Researcher: The target is a bacterial UPF0033 domain-containing protein.

Target sequence: MSEEIKVDKVMDLKGLPCPMPILKVTKGIKEVEIGQVIEVWSTDPGSINDFPSWARTRGHEILKIDPNGTVTKFYIKRLV

Starting nanobody, numbered sequentially along the chain: EVQLVESGGGLVQAGGSLRLSCVASGITFGDYLHAWYRQPPGNERDWVATITSHVEVYADSVKGRFTVSRDNAKNTLYLQMNSLEPEDTATYYCWDGRVRIWGQGTLVTVSS

Modeller: All structures and binding effects here are computed, not measured.

Researcher: Does the V57I mutation weaken or strengthen the binder's association with the target?

Modeller: It is predicted to weaken it. Binder V57, in CDR2, rests against I62, K64 and I65 on a target strand. With isoleucine there is no reliable bound arrangement to inspect. The valine may fit so snugly that even an extra methylene is unwelcome.

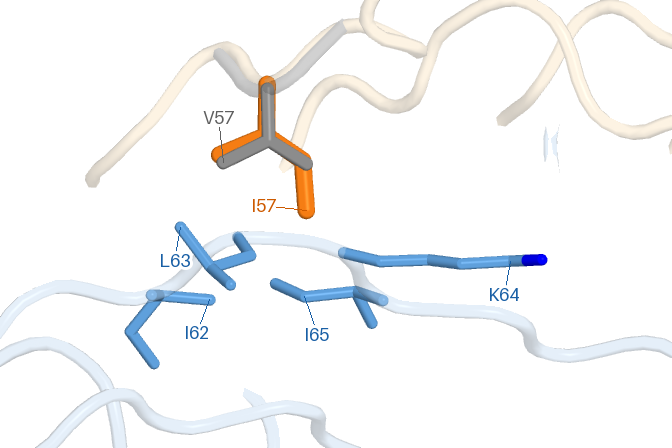
V57I overlaid on the parent's pose near target I62, L63, K64 and I65, with the old side chain gray, the new one orange and target residues blue. These views use one predicted model apiece and draw its polar contacts as dashes; the description keeps to bonds found in a majority of the models.

Researcher: Suppose D31G is introduced. What happens to binding?

Modeller: Predicted binding stays put. Binder D31, in CDR1, only grazes target N49, and glycine makes no lasting contact. Elsewhere, the backbone of binder H54 gains a hydrogen bond to target R56, without a net benefit. The aspartate seems to contribute little, and the starting design remains the parent sequence.

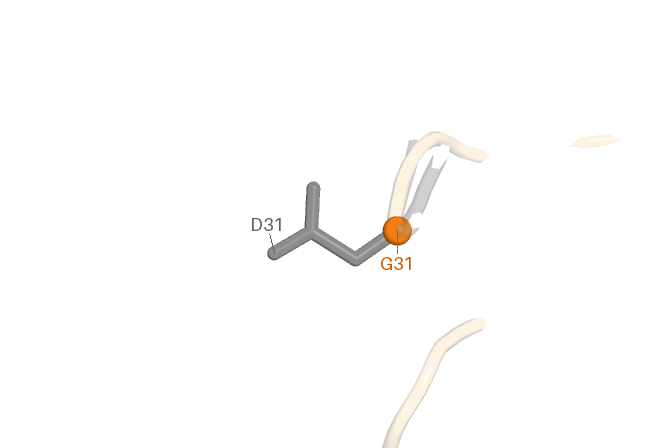
D31G, with no target residue near enough to be drawn.

Researcher: Would V55F strengthen the binder's grip?

Modeller: No, the predicted grip is far weaker. Binder V55, in CDR2, sits against P52 in a target helix, and the phenylalanine variant has no dependable pose. Both side chains are hydrophobic, so the likely difficulty is fitting a large, rigid ring where a compact valine sits.

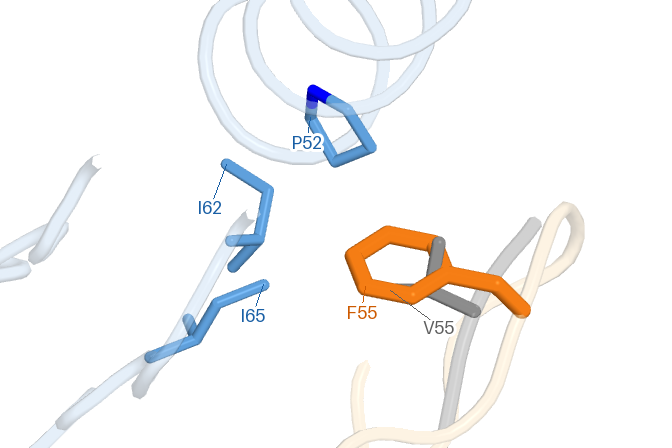
V55F with target P52, I62 and I65.

Researcher: Does A59L weaken or strengthen the association?

Modeller: It strengthens it in the prediction. Binder A59, in CDR2, hardly reaches target E3, whereas leucine lies against it. Binder W47 also picks up contact with target D66. Glutamate has a nonpolar stretch beneath its charged tip, which a longer aliphatic side chain could cover. A59L joins the parent sequence.

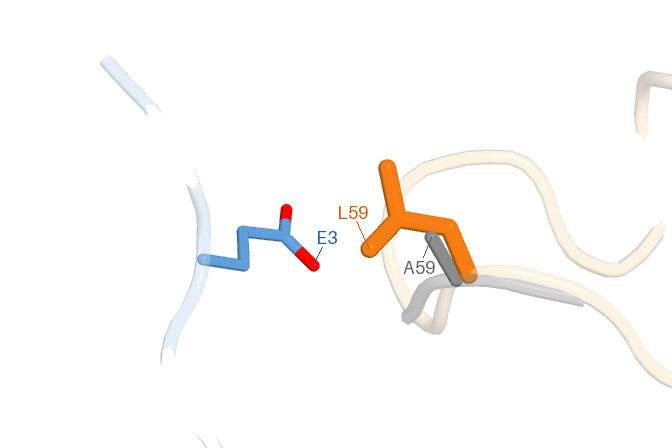
A59L beside target E3.

Researcher: What happens to binding if R100H is added?

Modeller: Predicted binding decreases. Binder R100, in CDR3, hydrogen-bonds to the backbone of target P67 and G69, while histidine keeps only the G69 bond. Arginine is long and carries several donors, so it can probably span carbonyls in this loop that a short ring cannot reach together. R100 stays.

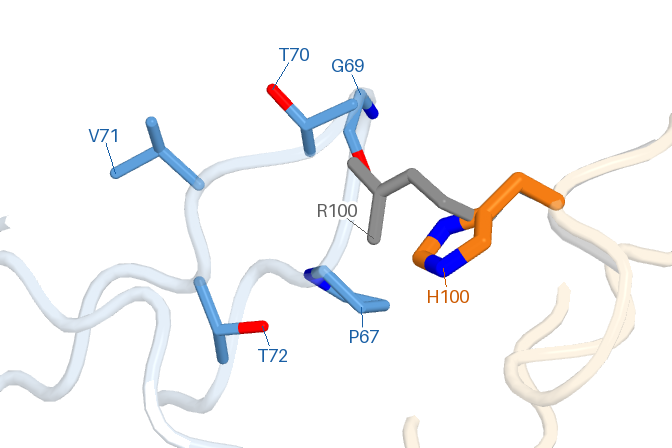
R100H with target P67, G69, T70, V71 and T72.

Researcher: Would V55F strengthen the grip now that the parent sequence carries A59L?

Modeller: No, it is again predicted to weaken it greatly. Binder V55 still leans on target P52, and phenylalanine again leaves the placement of the binder uncertain. The added contact at binder position 59 apparently cannot offset the bulk here.

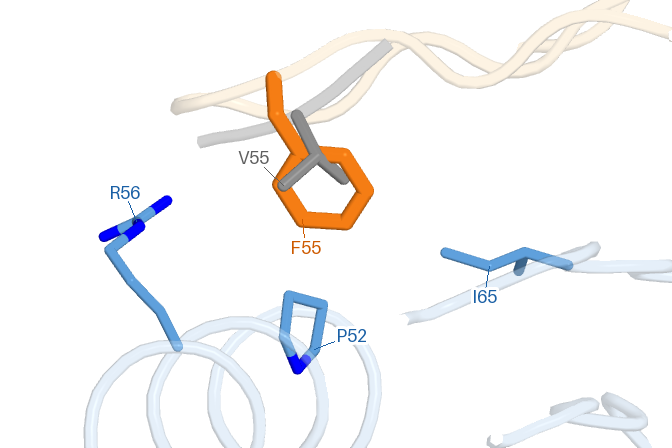
V55F with target P52, R56 and I65.

Researcher: Does L33Y weaken or strengthen the association?

Modeller: It weakens it sharply, by prediction. Binder L33, in CDR1, bridges I48 in the target helix and P67 in a target loop, both nonpolar. The tyrosine variant settles into no trustworthy pose. Its ring may be too big for that space, and its hydroxyl would need a polar partner.

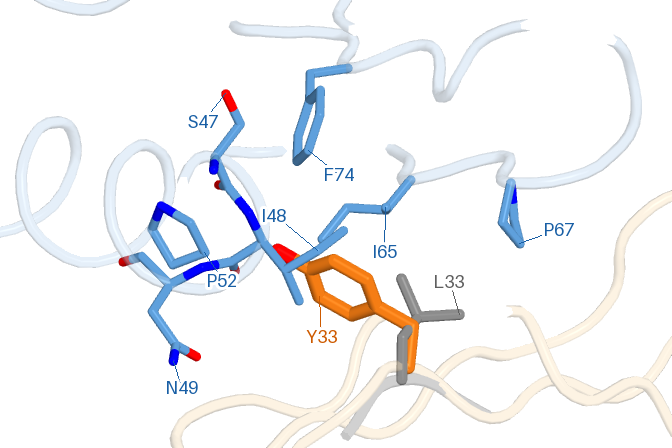
L33Y overlaid on the parent's pose among target S47, I48, N49, P52, I65, P67 and F74.

Researcher: Suppose D31F goes in. How does binding respond?

Modeller: It is expected to stay about level. Neither aspartate nor phenylalanine at binder position 31 holds a consistent contact with the target. Since glycine is also neutral, this position probably lies outside the working interface, where a larger hydrophobic surface has nothing to bury against. D31 stays.

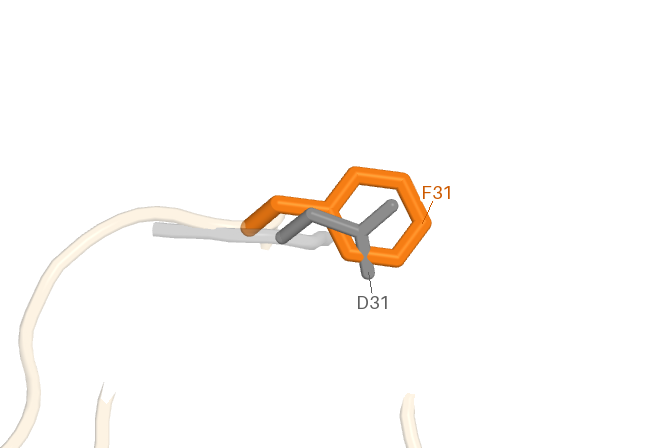
D31F, with no target residue within drawing range.

Researcher: Would W95L strengthen the grip?

Modeller: Yes, it strengthens predicted binding by a large margin. At binder position 95, in CDR3, both tryptophan and leucine touch target P67. The variant even loses contacts between binder W47 and target D66, and between binder V57 and target L63, so the contacts alone don't explain the gain.

One possibility is that the smaller leucine lets the target loop sit closer. That would fit binder R100 bonding to more of the loop in this variant. The parent sequence now carries A59L/W95L.

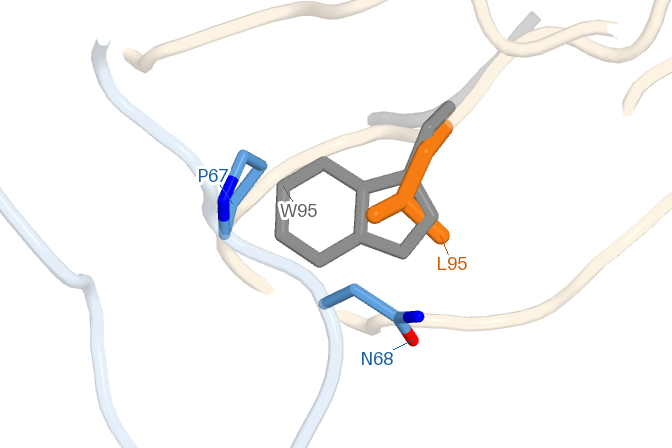
W95L with target P67 and N68.

Researcher: Does L33P weaken or strengthen the association?

Modeller: The prediction is that it weakens it. Proline at binder position 33 still touches target I48 and P67, and binder L95 gains contact with target N68, so no lost partner accounts for the drop. Proline is shorter than leucine, restricts the backbone and lacks an amide hydrogen, any of which could spoil the fit.

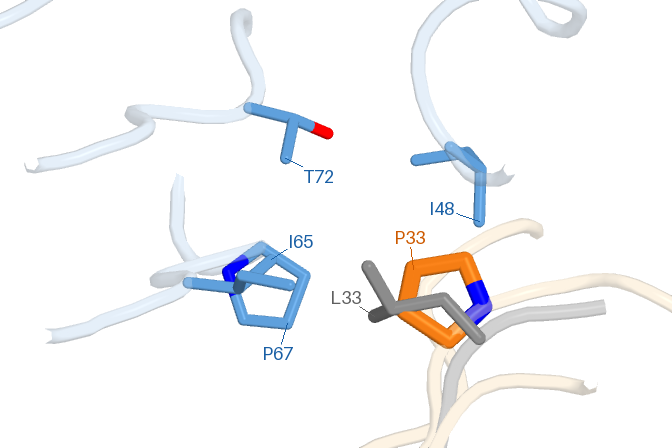
L33P with target I48, I65, P67 and T72.

Researcher: What happens to binding with R100H on this newer parent sequence?

Modeller: Computed binding falls. Binder R100 now hydrogen-bonds to the backbone of target P67, G69 and V71, bonds to T72 as well, and lies against P67. Histidine retains just the G69 bond. Binder S53 gains a hydrogen bond to target N49 and binder V57 touches target L63, but these seem poor compensation for the arginine's network.

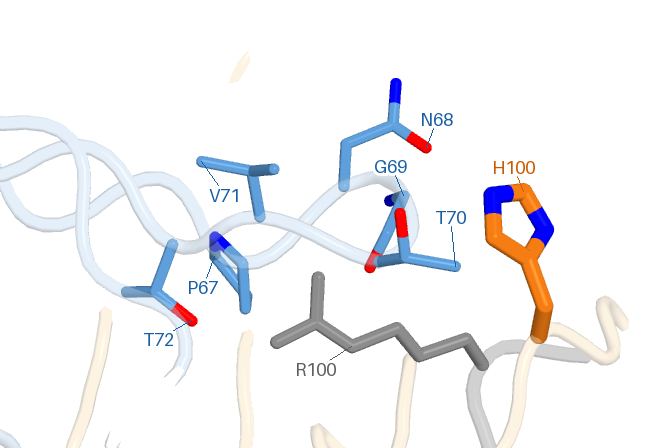
R100H with the target stretch from P67 to T72.

Researcher: Would H54N strengthen the grip?

Modeller: No, predicted binding stays roughly where it was. Binder H54, in CDR2, rests on target N49. Asparagine keeps that contact and adds hydrogen bonds to the backbone of target N49 and to target S53, while the binder's own S53 also bonds to target N49. Such bonds may simply replace ones made with water, bringing little net gain. H54 stays.

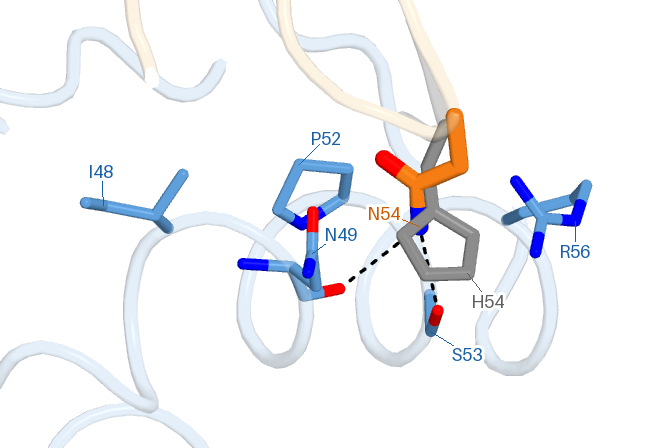
H54N with target I48, N49, P52, S53 and R56.

Researcher: Does L33I weaken or strengthen the association?

Modeller: It is predicted to do neither. Isoleucine at binder position 33 meets target I48 and P67 just as leucine does. Binder S53 gains a hydrogen bond to target N49, and binder L95 touches target N68. The site seems to accept different branching when size and hydrophobicity are preserved. The parent sequence keeps L33.

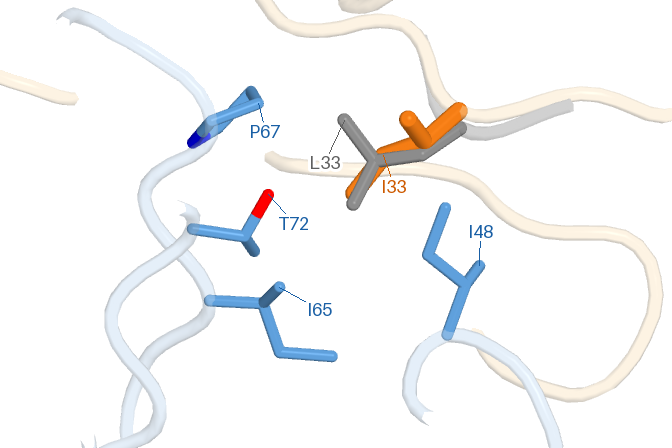
L33I with target I48, I65, P67 and T72.

Researcher: Suppose L59F is introduced. What happens to binding?

Modeller: It decreases in the model. Phenylalanine at binder position 59 still lies against target E3, but binder S61 loses its hydrogen bond to that glutamate. The ring may push E3 away from the serine, sacrificing a polar contact that leucine leaves intact.

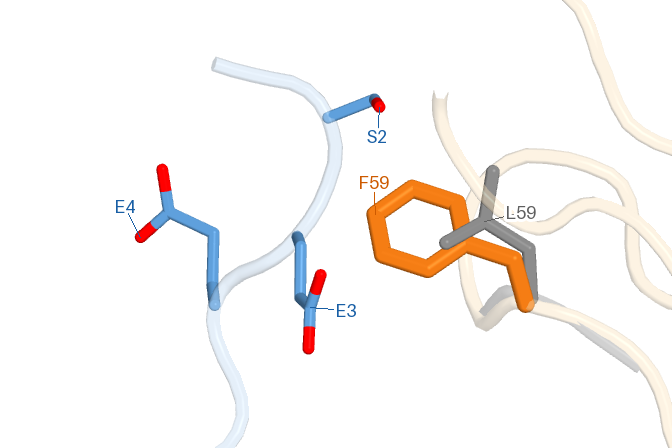
L59F with target S2, E3 and E4.

Researcher: Would A35S strengthen the grip?

Modeller: No, the predicted grip is much weaker. Binder A35, in CDR1, touches target P67, as does serine, and binder S53 even gains a hydrogen bond to target N49. The contacts show no obvious loss. A plausible cause is burial of the hydroxyl against the proline ring, where it sheds water without finding a bonding partner.

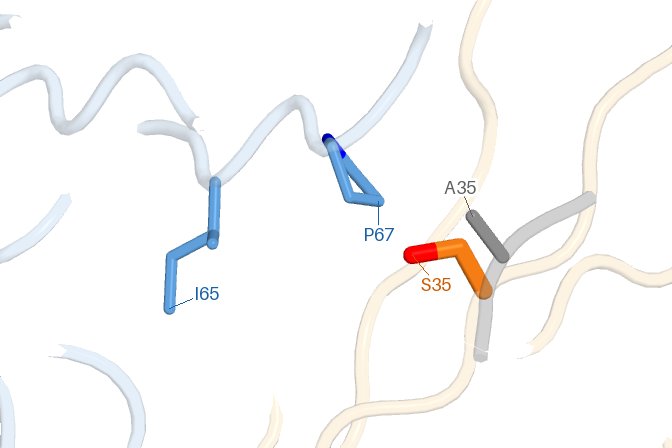
A35S with target I65 and P67.

Researcher: Does L59V weaken or strengthen the association?

Modeller: Neither, according to the prediction. Valine at binder position 59 keeps leucine's contact with target E3. Taken with alanine and phenylalanine, this suggests that a medium aliphatic side chain suits the spot, long enough to reach the glutamate without crowding it. L59 stays.

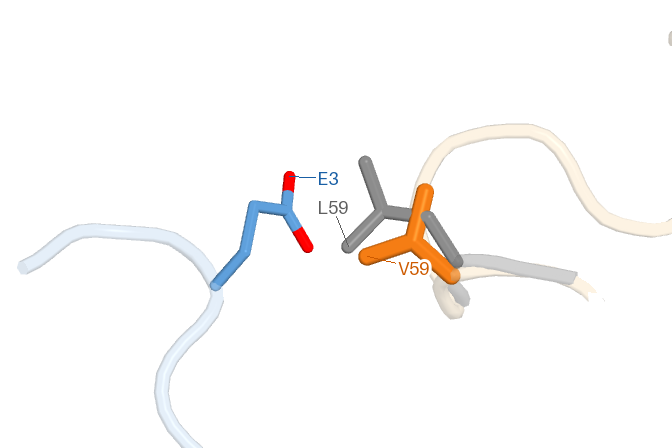
L59V beside target E3.

Researcher: What happens to binding with V55T?

Modeller: Modelled binding holds steady. Threonine at binder position 55 sits on target P52 as valine does, and binder V57 gains contact with target L63. Threonine has nearly valine's shape, so, given the phenylalanine results, size seems to matter more here than a purely nonpolar surface. V55 stays.

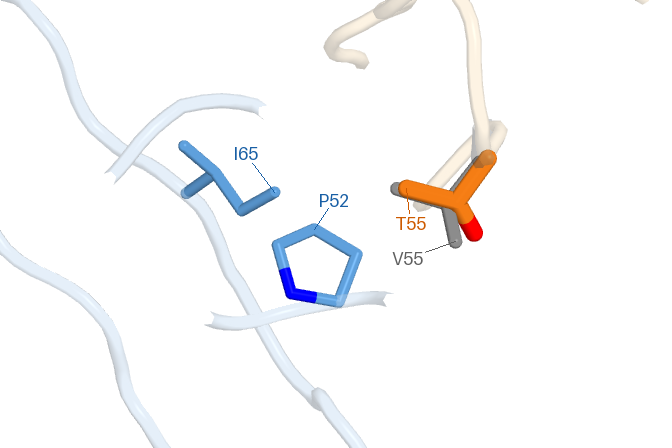
V55T with target P52 and I65.

Researcher: Would L33F strengthen the grip?

Modeller: No, it is predicted to weaken it severely. Phenylalanine at binder position 33 still touches target I48 and P67, so the partners don't reveal the cause. Because it fares much like tyrosine despite having no hydroxyl, the aromatic ring's bulk or shape is the likelier problem for both.

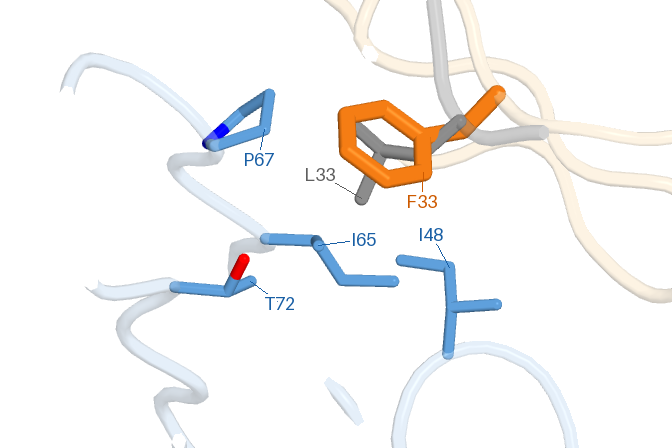
L33F with target I48, I65, P67 and T72.

Researcher: Does T52M weaken or strengthen the association?

Modeller: It weakens the predicted association. Binder T52, in CDR2, touches target I48. Methionine also reaches target P52, and binder V57 gains contact with target L63. However, binder L33 loses target I48 and binder H54 loses target N49. The longer side chain may prop its neighbours away from the helix, so T52 stays.

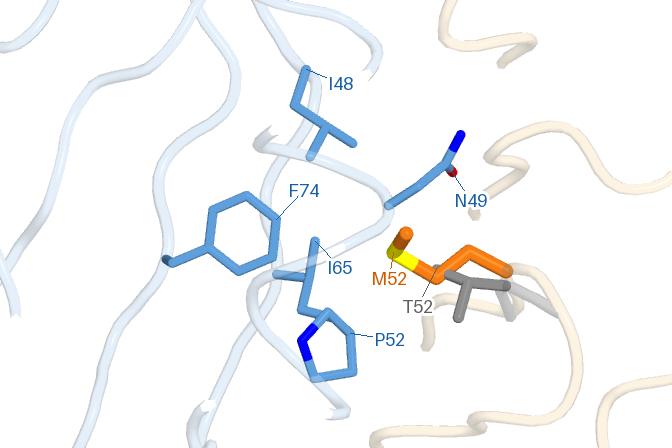
T52M with target I48, N49, P52, I65 and F74.

Researcher: Which design comes out best overall?

Modeller: The A59L/W95L variant. It is predicted to bind far better than the starting nanobody, although confidence in its modelled interface is only moderate.

Final sequence: EVQLVESGGGLVQAGGSLRLSCVASGITFGDYLHAWYRQPPGNERDWVATITSHVEVYLDSVKGRFTVSRDNAKNTLYLQMNSLEPEDTATYYCLDGRVRIWGQGTLVTVSS

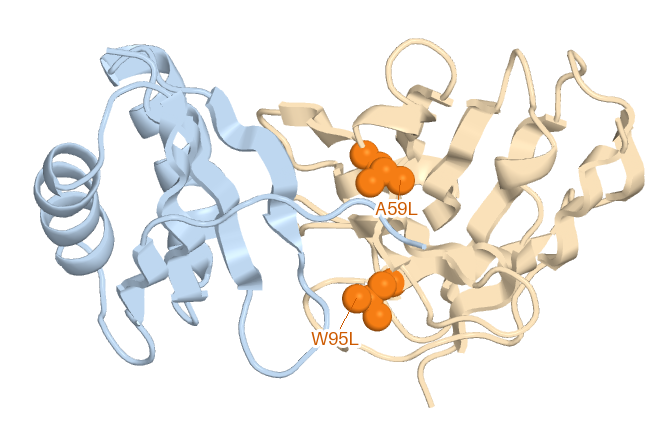
The whole final complex, with the target pale blue, the binder pale orange and the side chains that differ from the start as orange spheres.

Researcher: What does this target want from a binder?

Modeller: The predictions favor compact, nonpolar side chains around target P67: leucine or isoleucine at binder position 33, alanine at 35, and leucine over tryptophan at 95. They also favor arginine at binder position 100, bonding along the target loop.

Along the target helix and strand, they favor small branched residues on the binder: threonine at 52, valine or threonine at 55, and valine at 57. Binder Y37, W47 and T50 supply hydrogen bonds to the target stretch from I65 to N68, though no trial tests them. Near target E3, leucine or valine suits binder position 59, with binder S61 bonding to the glutamate. Binder position 31 tolerates very different side chains, and 54 accepts histidine or asparagine.

On the binder, the predictions argue against aromatic rings at 33, 55 and 59, proline at 33, serine at 35, lengthening 52 or 57, and histidine at 100. Overall, they favor a close fit over added bulk or extra contacts.